Designing a minibinder against ribosomal protein eL14

The binder covers a surface of loops, strands and a short helix on large ribosomal subunit protein eL14 from Ignicoccus hospitalis. Every structure and binding outcome described here comes from prediction, not from measurement.

Target sequence: MPAIEVGRVCVIIAGRRAGKKCVIVDLIDDKFVLVTGPKELNGVKRRRMNIKHLEPLDKKVEIEKGADDAKVLEAIRQAGLEEFMKEEVKPELPVPPSLGAYL

Starting binder, 90 residues: SEPRLAVRVMMQMWKEFDEFVPAPGKPSKRQLQRILRLGKIAIRLFERIAKTDKDPDIREGAQEMAMFLRYDYQDAKDEYAEKKAKAAAQ

Modelled complex:
């Protein structure tokens, strides 16, 4: 599994934003990271997220720790990943499997 | 059943988010109020299910849903506060 680190591209794997991609911009502690889509690119707001709700991909962008959303967007563009970040990886169910019968 | 009600309320909340684009990413105050009301109800229902349902898989799923809904709820709450502050400044 790819490392959880600054610049790592991830997929959000649950919740309303499931399937959307984000970039890790800071490591907060052993459970939480700061991520951004950024919002203007794909609607994912800069926010703290639990690492267990992210699946890291084998793609990175080059940014410094704490980079603002403008710098993240530029790094995404320089890496040629702008369209990749907009593509969603739709999960089969928008809820955990045990709740699927109630949809 | 209580899980069906909780999922139904959550789906209504998510529908309000989907209607949440009169301009890119700028919900109306009324949309935010509906999101907050539905979100509070859905979170309360899922948290209760997480504590009381007989099926351990349903309890775990409900705990996860409550956690995700709290992120969405906080986003809506922050945007609502921002809109109130801007209106008061005029």
């Amino acid at each position: 599994m790819p490392a959880i680190e600054v610049g790592r591209v991830c997929v959000i794997i649950a919740g309303r934003r499931a399937g959307k991609k984000c970039v890790i911009v800071d490591l907060i502690d052993d459970k939480f990271v700061l991520v951004t889509g950024p919002k203007e690119l794909n609607g994912v707001k800069r926010r703290r997220m639990n690492i267990k709700h992210l699946e890291p991909l084998d793609k990175k962008v080059e940014i410094e720790k704490g980079a603002d959303d403008a710098k993240v967007l530029e790094a995404i563009r320089q890496a040629g990943l702008e369209e990749f970040m907009k593509e969603e990886v739709k999960p089969e169910l928008p809820v955990p499997p045990s709740l699927g019968a109630y949809l | 059943s209580e899980p069906r009600l909780a999922v139904r309320v959550m789906m209504q909340m998510w529908k309000e988010f989907d209607e949440f684009v009169p301009a890119p990413g700028k919900p109306s105050k009324r949309q935010l109020q509906r999101i907050l009301r539905l979100g509070k109800i859905a979170i309360r229902l899922f948290e209760r299910i997480a504590k009381t349902d007989k099926d351990p898989d349903i309890r775990e799923g409900a705990q996860e849903m409550a956690m995700f809904l709290r992120y969405d709820y906080q986003d809506a709450k922050d945007e609502y506060a921002e809109k109130k502050a801007k209106a008061a400044a005029q």

The binder meets the target through helices 1 and 3. Each trial makes changes to the baseline, the best binder so far, and is compared with it.

1. Q: Binder F68, in helix 3, lies against target A14, G15 and H53. Would ordering F68->D be expected to give me a better binder? A: Yes, a far better one in prediction, and it becomes the baseline. D68 forms a salt bridge with target R47, and binder E64 gains a hydrogen bond to target H53. This basic patch probably suits a carboxylate better than an aromatic ring.

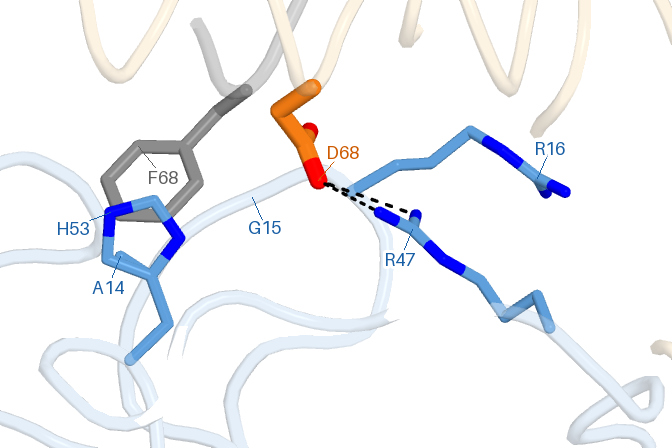
F68->D, with the old side chain in gray, the new one in orange, and target A14, G15, R16, R47 and H53 in blue. Dashes in these pictures mark polar contacts in a single prediction; the text goes by what most predictions agree on, which may be fewer bonds.

2. Q: Binder F17, in helix 1, rests on target R16. Is the F17->L variant predicted to bind less or more avidly than the baseline? A: Less avidly, so F17 stays. Leucine still touches R16, but binder D72 loses its salt bridge to that arginine. Shifts elsewhere in the interface may explain the cost.

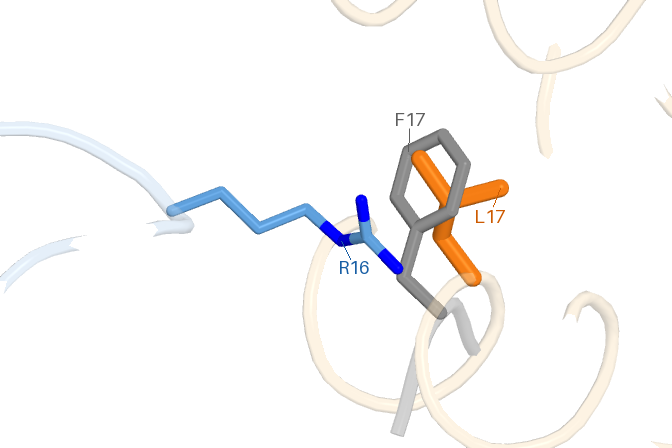
F17->L beside target R16.

3. Q: Binder Q33, in helix 2, has no lasting target contact. Does Q33->K damage the modelled interface? A: No, binding likely holds, and the baseline stays as it is. Lysine also finds no partner, which probably explains the indifference.

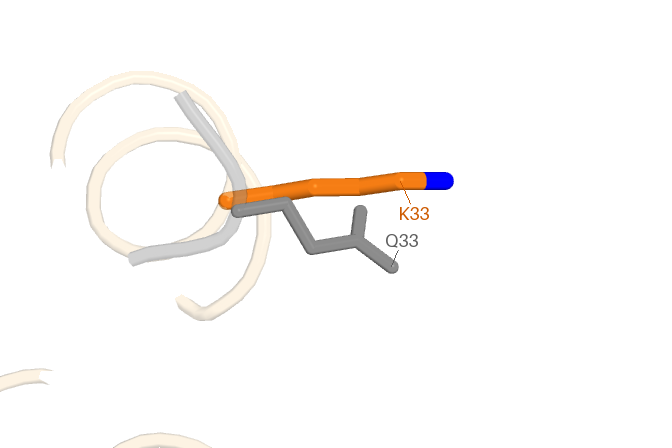
Q33->K, with no target residue near enough to draw.

4. Q: Binder F17 touches target R16, and binder D68 pairs with target R47. Where does prediction sort F17->L with D68->E: stronger binder, weaker binder, or no change? A: Stronger binder, and both changes carry forward. L17 stays on R16, while E68 keeps the R47 bridge and also reaches target H53. Since F17->L alone hurts, the gain points to glutamate, probably through its extra length.

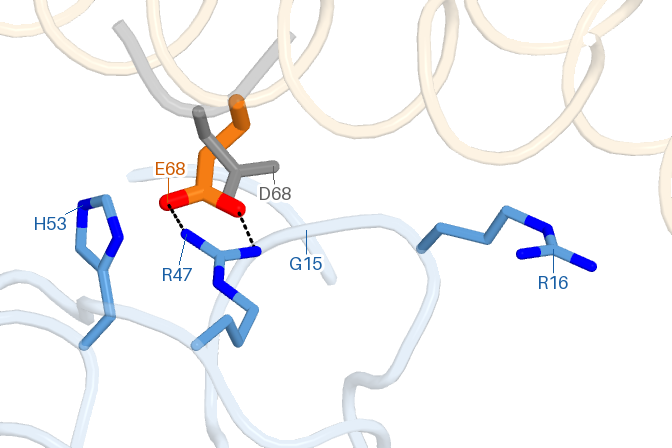
D68->E among target G15, R16, R47 and H53.

5. Q: In helix 3, binder G61 grazes target P96, S98 and L99, and binder D75 pairs with target K45. Would G61->W with D75->E give me a better predicted binder? A: No, a far worse one, and both are dropped. W61 meets target V95, P96 and L99, and E75 bridges to target R16 and R17, but binder V7 loses target Y102. The bulky ring may displace neighboring contacts, though neither change is tested alone.

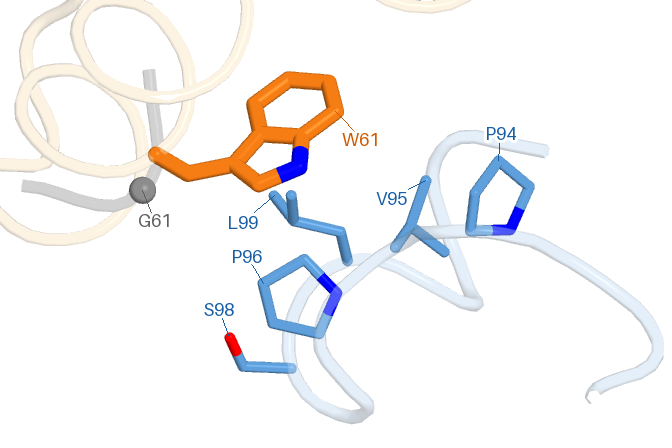
G61->W near target P94, V95, P96, S98 and L99.

6. Q: In helix 1, binder L17 touches target R16, which binder V21 only brushes. Is L17->F with V21->E expected to bind less or more avidly? A: Less avidly, so the baseline stands. F17 keeps the contact and E21 bridges to R16, but binder D18 loses its own bridge there. The new acid may merely compete for an arginine that is already engaged.

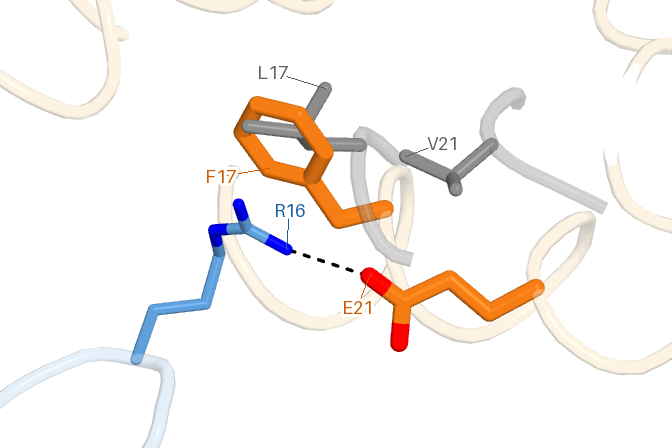
L17->F and V21->E beside target R16.

7. Q: Binder K26, in a loop, and I49, in helix 2, lack stable target contacts. Binder E64, in helix 3, pairs with target K52, hydrogen-bonds to H53 and touches P96. Do K26->P, I49->V and E64->D together damage the modelled interface? A: No, they likely benefit binding, and all join the baseline. D64 keeps only the K52 bridge, while P26 and V49 remain off the interface. Binder M11 gains target P94 and binder D75 bridges to target R16, suggesting a better overall fit, but no single change can take the credit.

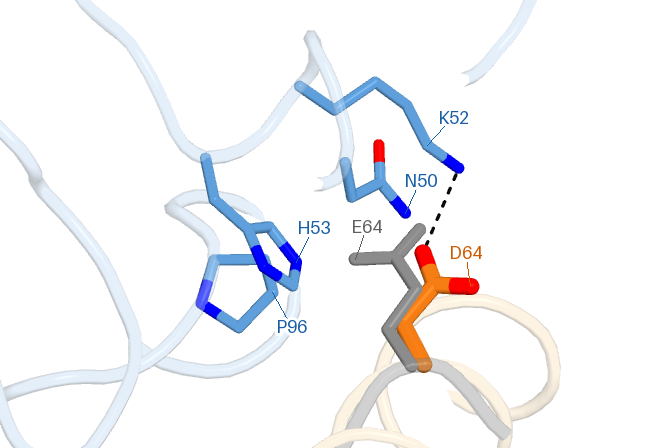
E64->D near target N50, K52, H53 and P96.

8. Q: Binder W14, in helix 1, nestles against target G15, R16 and P94, and binder Y71, in helix 3, leans on target R47. Is W14->L with Y71->E predicted to be stronger, weaker or unchanged? A: Much weaker, and it is discarded. The binder can no longer be placed reliably on the target. One or both aromatic rings probably help seat it against the arginines.

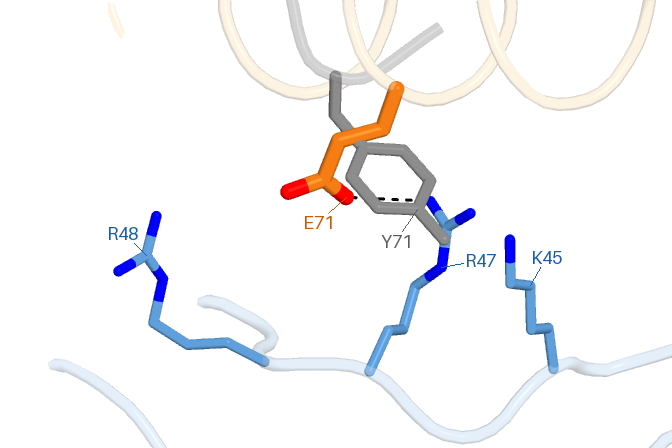
Y71->E with target K45, R47 and R48.

9. Q: Binder D18, in helix 1, forms a salt bridge with target R16. Should I expect a better binder from ordering D18->Q? A: No, a worse one, so D18 stays. Neutral glutamine makes no lasting contact. Binder D72 picks up a bridge to R16, apparently without making up for the lost charge pair.

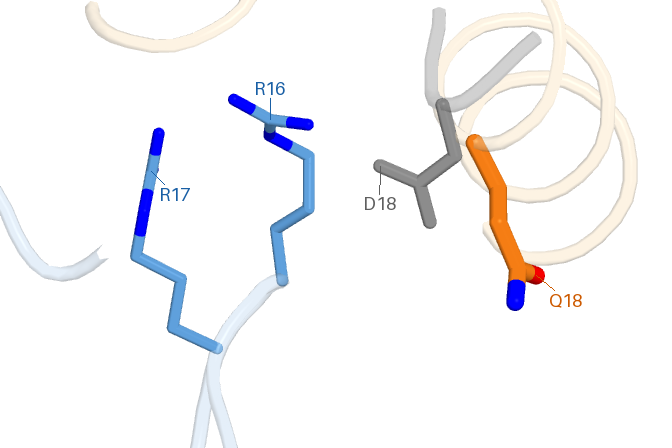
D18->Q beside target R16 and R17.

10. Q: Binder L17 touches target R16. In helix 3, binder D57 skims target S98 and binder I58 meets target Y102. Is the variant with L17->V, D57->Y and I58->M predicted to bind less or more avidly? A: About equally avidly, and the baseline is retained. V17 still touches R16, Y57 makes a backbone hydrogen bond to S98, and M58 spans target L99 and Y102. Losing the bridge from binder D75 to R16 may offset these gains.

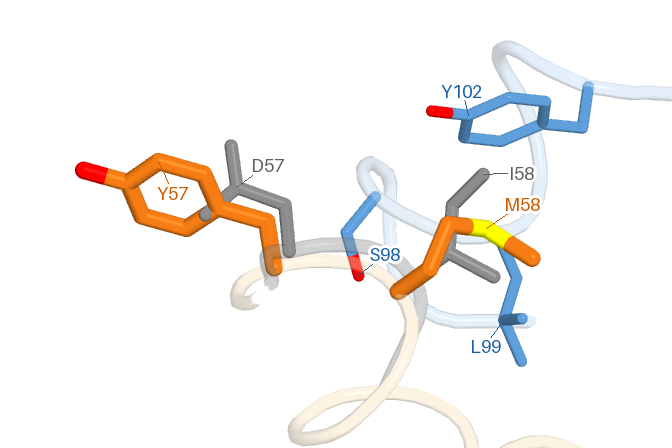
I58->M and D57->Y near target S98, L99 and Y102.

11. Q: Binder R4, early in helix 1, lies against target L103. Does R4->I damage the predicted interface? A: No, binding likely holds, though the change is not kept. Isoleucine hardly reaches L103, suggesting that this peripheral contact contributes little.

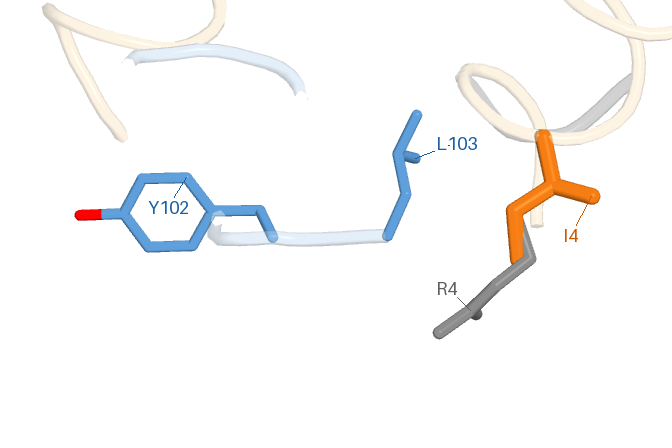
R4->I beside target Y102 and L103.

12. Q: Binder D72, in helix 3, sits against target R16. Which predicted bin fits D72->W: stronger binder, weaker binder, or no change? A: A much weaker binder, so D72 stays. No dependable bound arrangement emerges. Tryptophan may crowd the arginine, and it also removes a negative charge facing a positive surface.

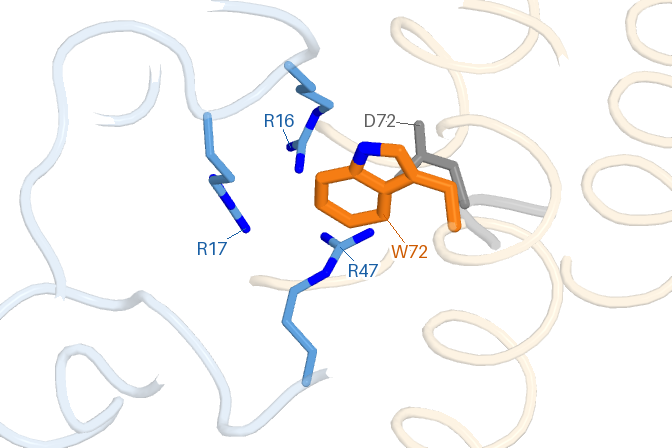
D72->W with target R16, R17 and R47.

13. Q: Binder D64 pairs with target K52. Would ordering D64->T give me a better predicted binder? A: No, a worse one, and D64 remains. Threonine hydrogen-bonds to target H53 instead, probably a poor exchange for the salt bridge.

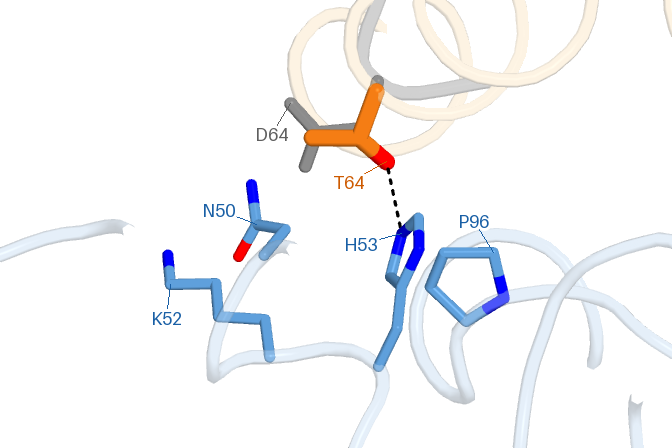
D64->T near target N50, K52, H53 and P96.

14. Q: Binder Q12, in helix 1, and A81, in helix 3, have no regular target partners, while binder E68 engages target R47 and H53. Is the variant with Q12->R, E68->P and A81->K expected to bind less or more avidly? A: Far less avidly, and none is kept. P68 touches target G15 and H53 without the R47 bridge, and R12 and K81 find no partners. The lost acid, proline's strain on the helix and the added positive charge could all contribute.

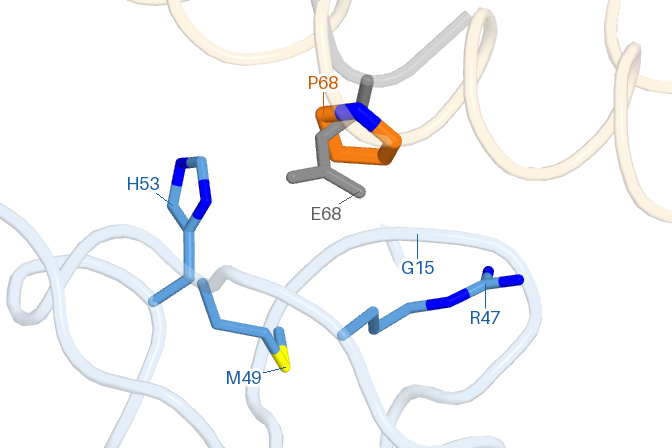
E68->P among target G15, R47, M49 and H53.

15. Q: Binder I41, in helix 2, is off the interface, and binder E68 bridges to target R47. Does I41->K with E68->M damage the modelled interface? A: Yes, binding likely suffers greatly, so the baseline stands. M68 touches target A14, H53 and P96, but the R47 bridge disappears, as does that from binder D64 to target K52. This again suggests that position 68 needs an acid, although K41, still off the interface, might disturb the binder's fold.

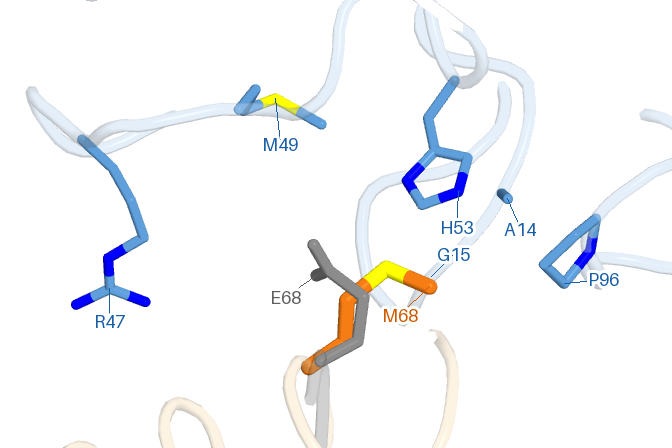
E68->M among target A14, G15, R47, M49, H53 and P96.

16. Q: Along helix 3, binder I58 touches target Y102, binder D75 pairs with target R16 and K45, and binder E79 also pairs with K45. Does prediction sort I58->M, D75->W and E79->D together as stronger, weaker or unchanged? A: Much weaker, and all are dropped. M58 adds target L99, but W75 only grazes target R16 and R17, and the shorter D79 loses K45. The missing salt bridges are the likeliest cause, since M58 is tolerated in trial 10.

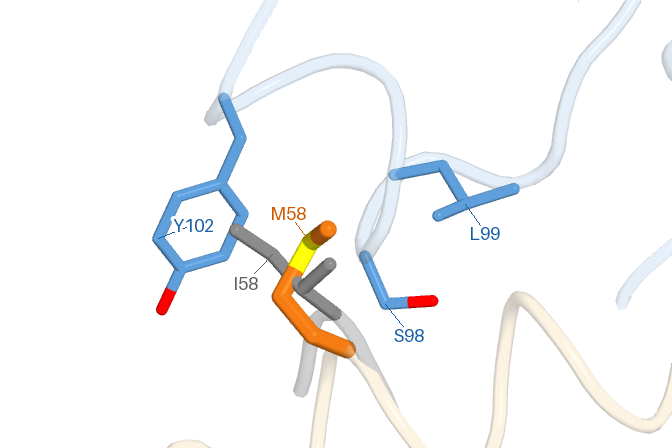
I58->M near target S98, L99 and Y102.

The best design overall comes from trial 7 and carries F17->L, K26->P, I49->V, E64->D and F68->E. It is predicted to bind far better than the start, with a confidently modelled interface.

Final sequence: SEPRLAVRVMMQMWKELDEFVPAPGPPSKRQLQRILRLGKIAIRLFERVAKTDKDPDIREGAQDMAMELRYDYQDAKDEYAEKKAKAAAQ

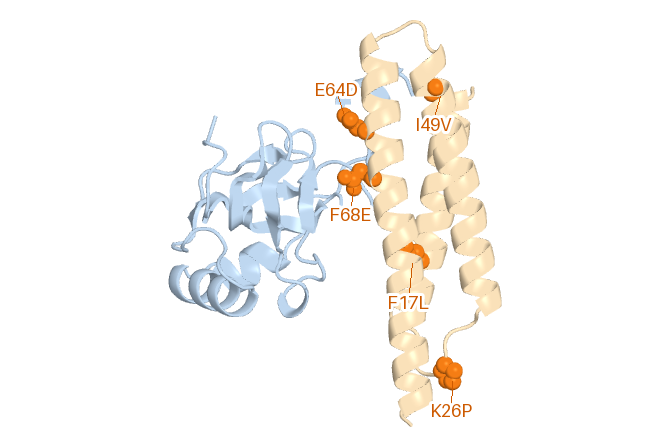
The final complex, with the target in pale blue, the binder in pale orange, and side chains that differ from the start as orange spheres.

The predictions favor an acidic binder face against this target's arginines and lysines. The clearest preference is at binder position 68, opposite target R47, where aspartate far outdoes phenylalanine and glutamate appears better still. Binder D18, facing target R16, and binder D64, facing target K52, each beat a neutral replacement. Binder D75 and E79 extend the charge pairing to target K45, though their support comes only from combined changes.

Around these acids, the favored design keeps aromatic side chains at binder positions 14 and 71, tested only together, and a small acid at 72. Nonpolar binder V7, M11, I58 and M65 cover the target's hydrophobic tail from P94 to L103. Binder positions 4 and 33 tolerate the changes tried.

The predictions argue against trading salt bridges for neutral contacts, removing both aromatic rings, or adding bulk along the contact face of helix 3, where every variant with tryptophan at 61, 72 or 75 fares far worse.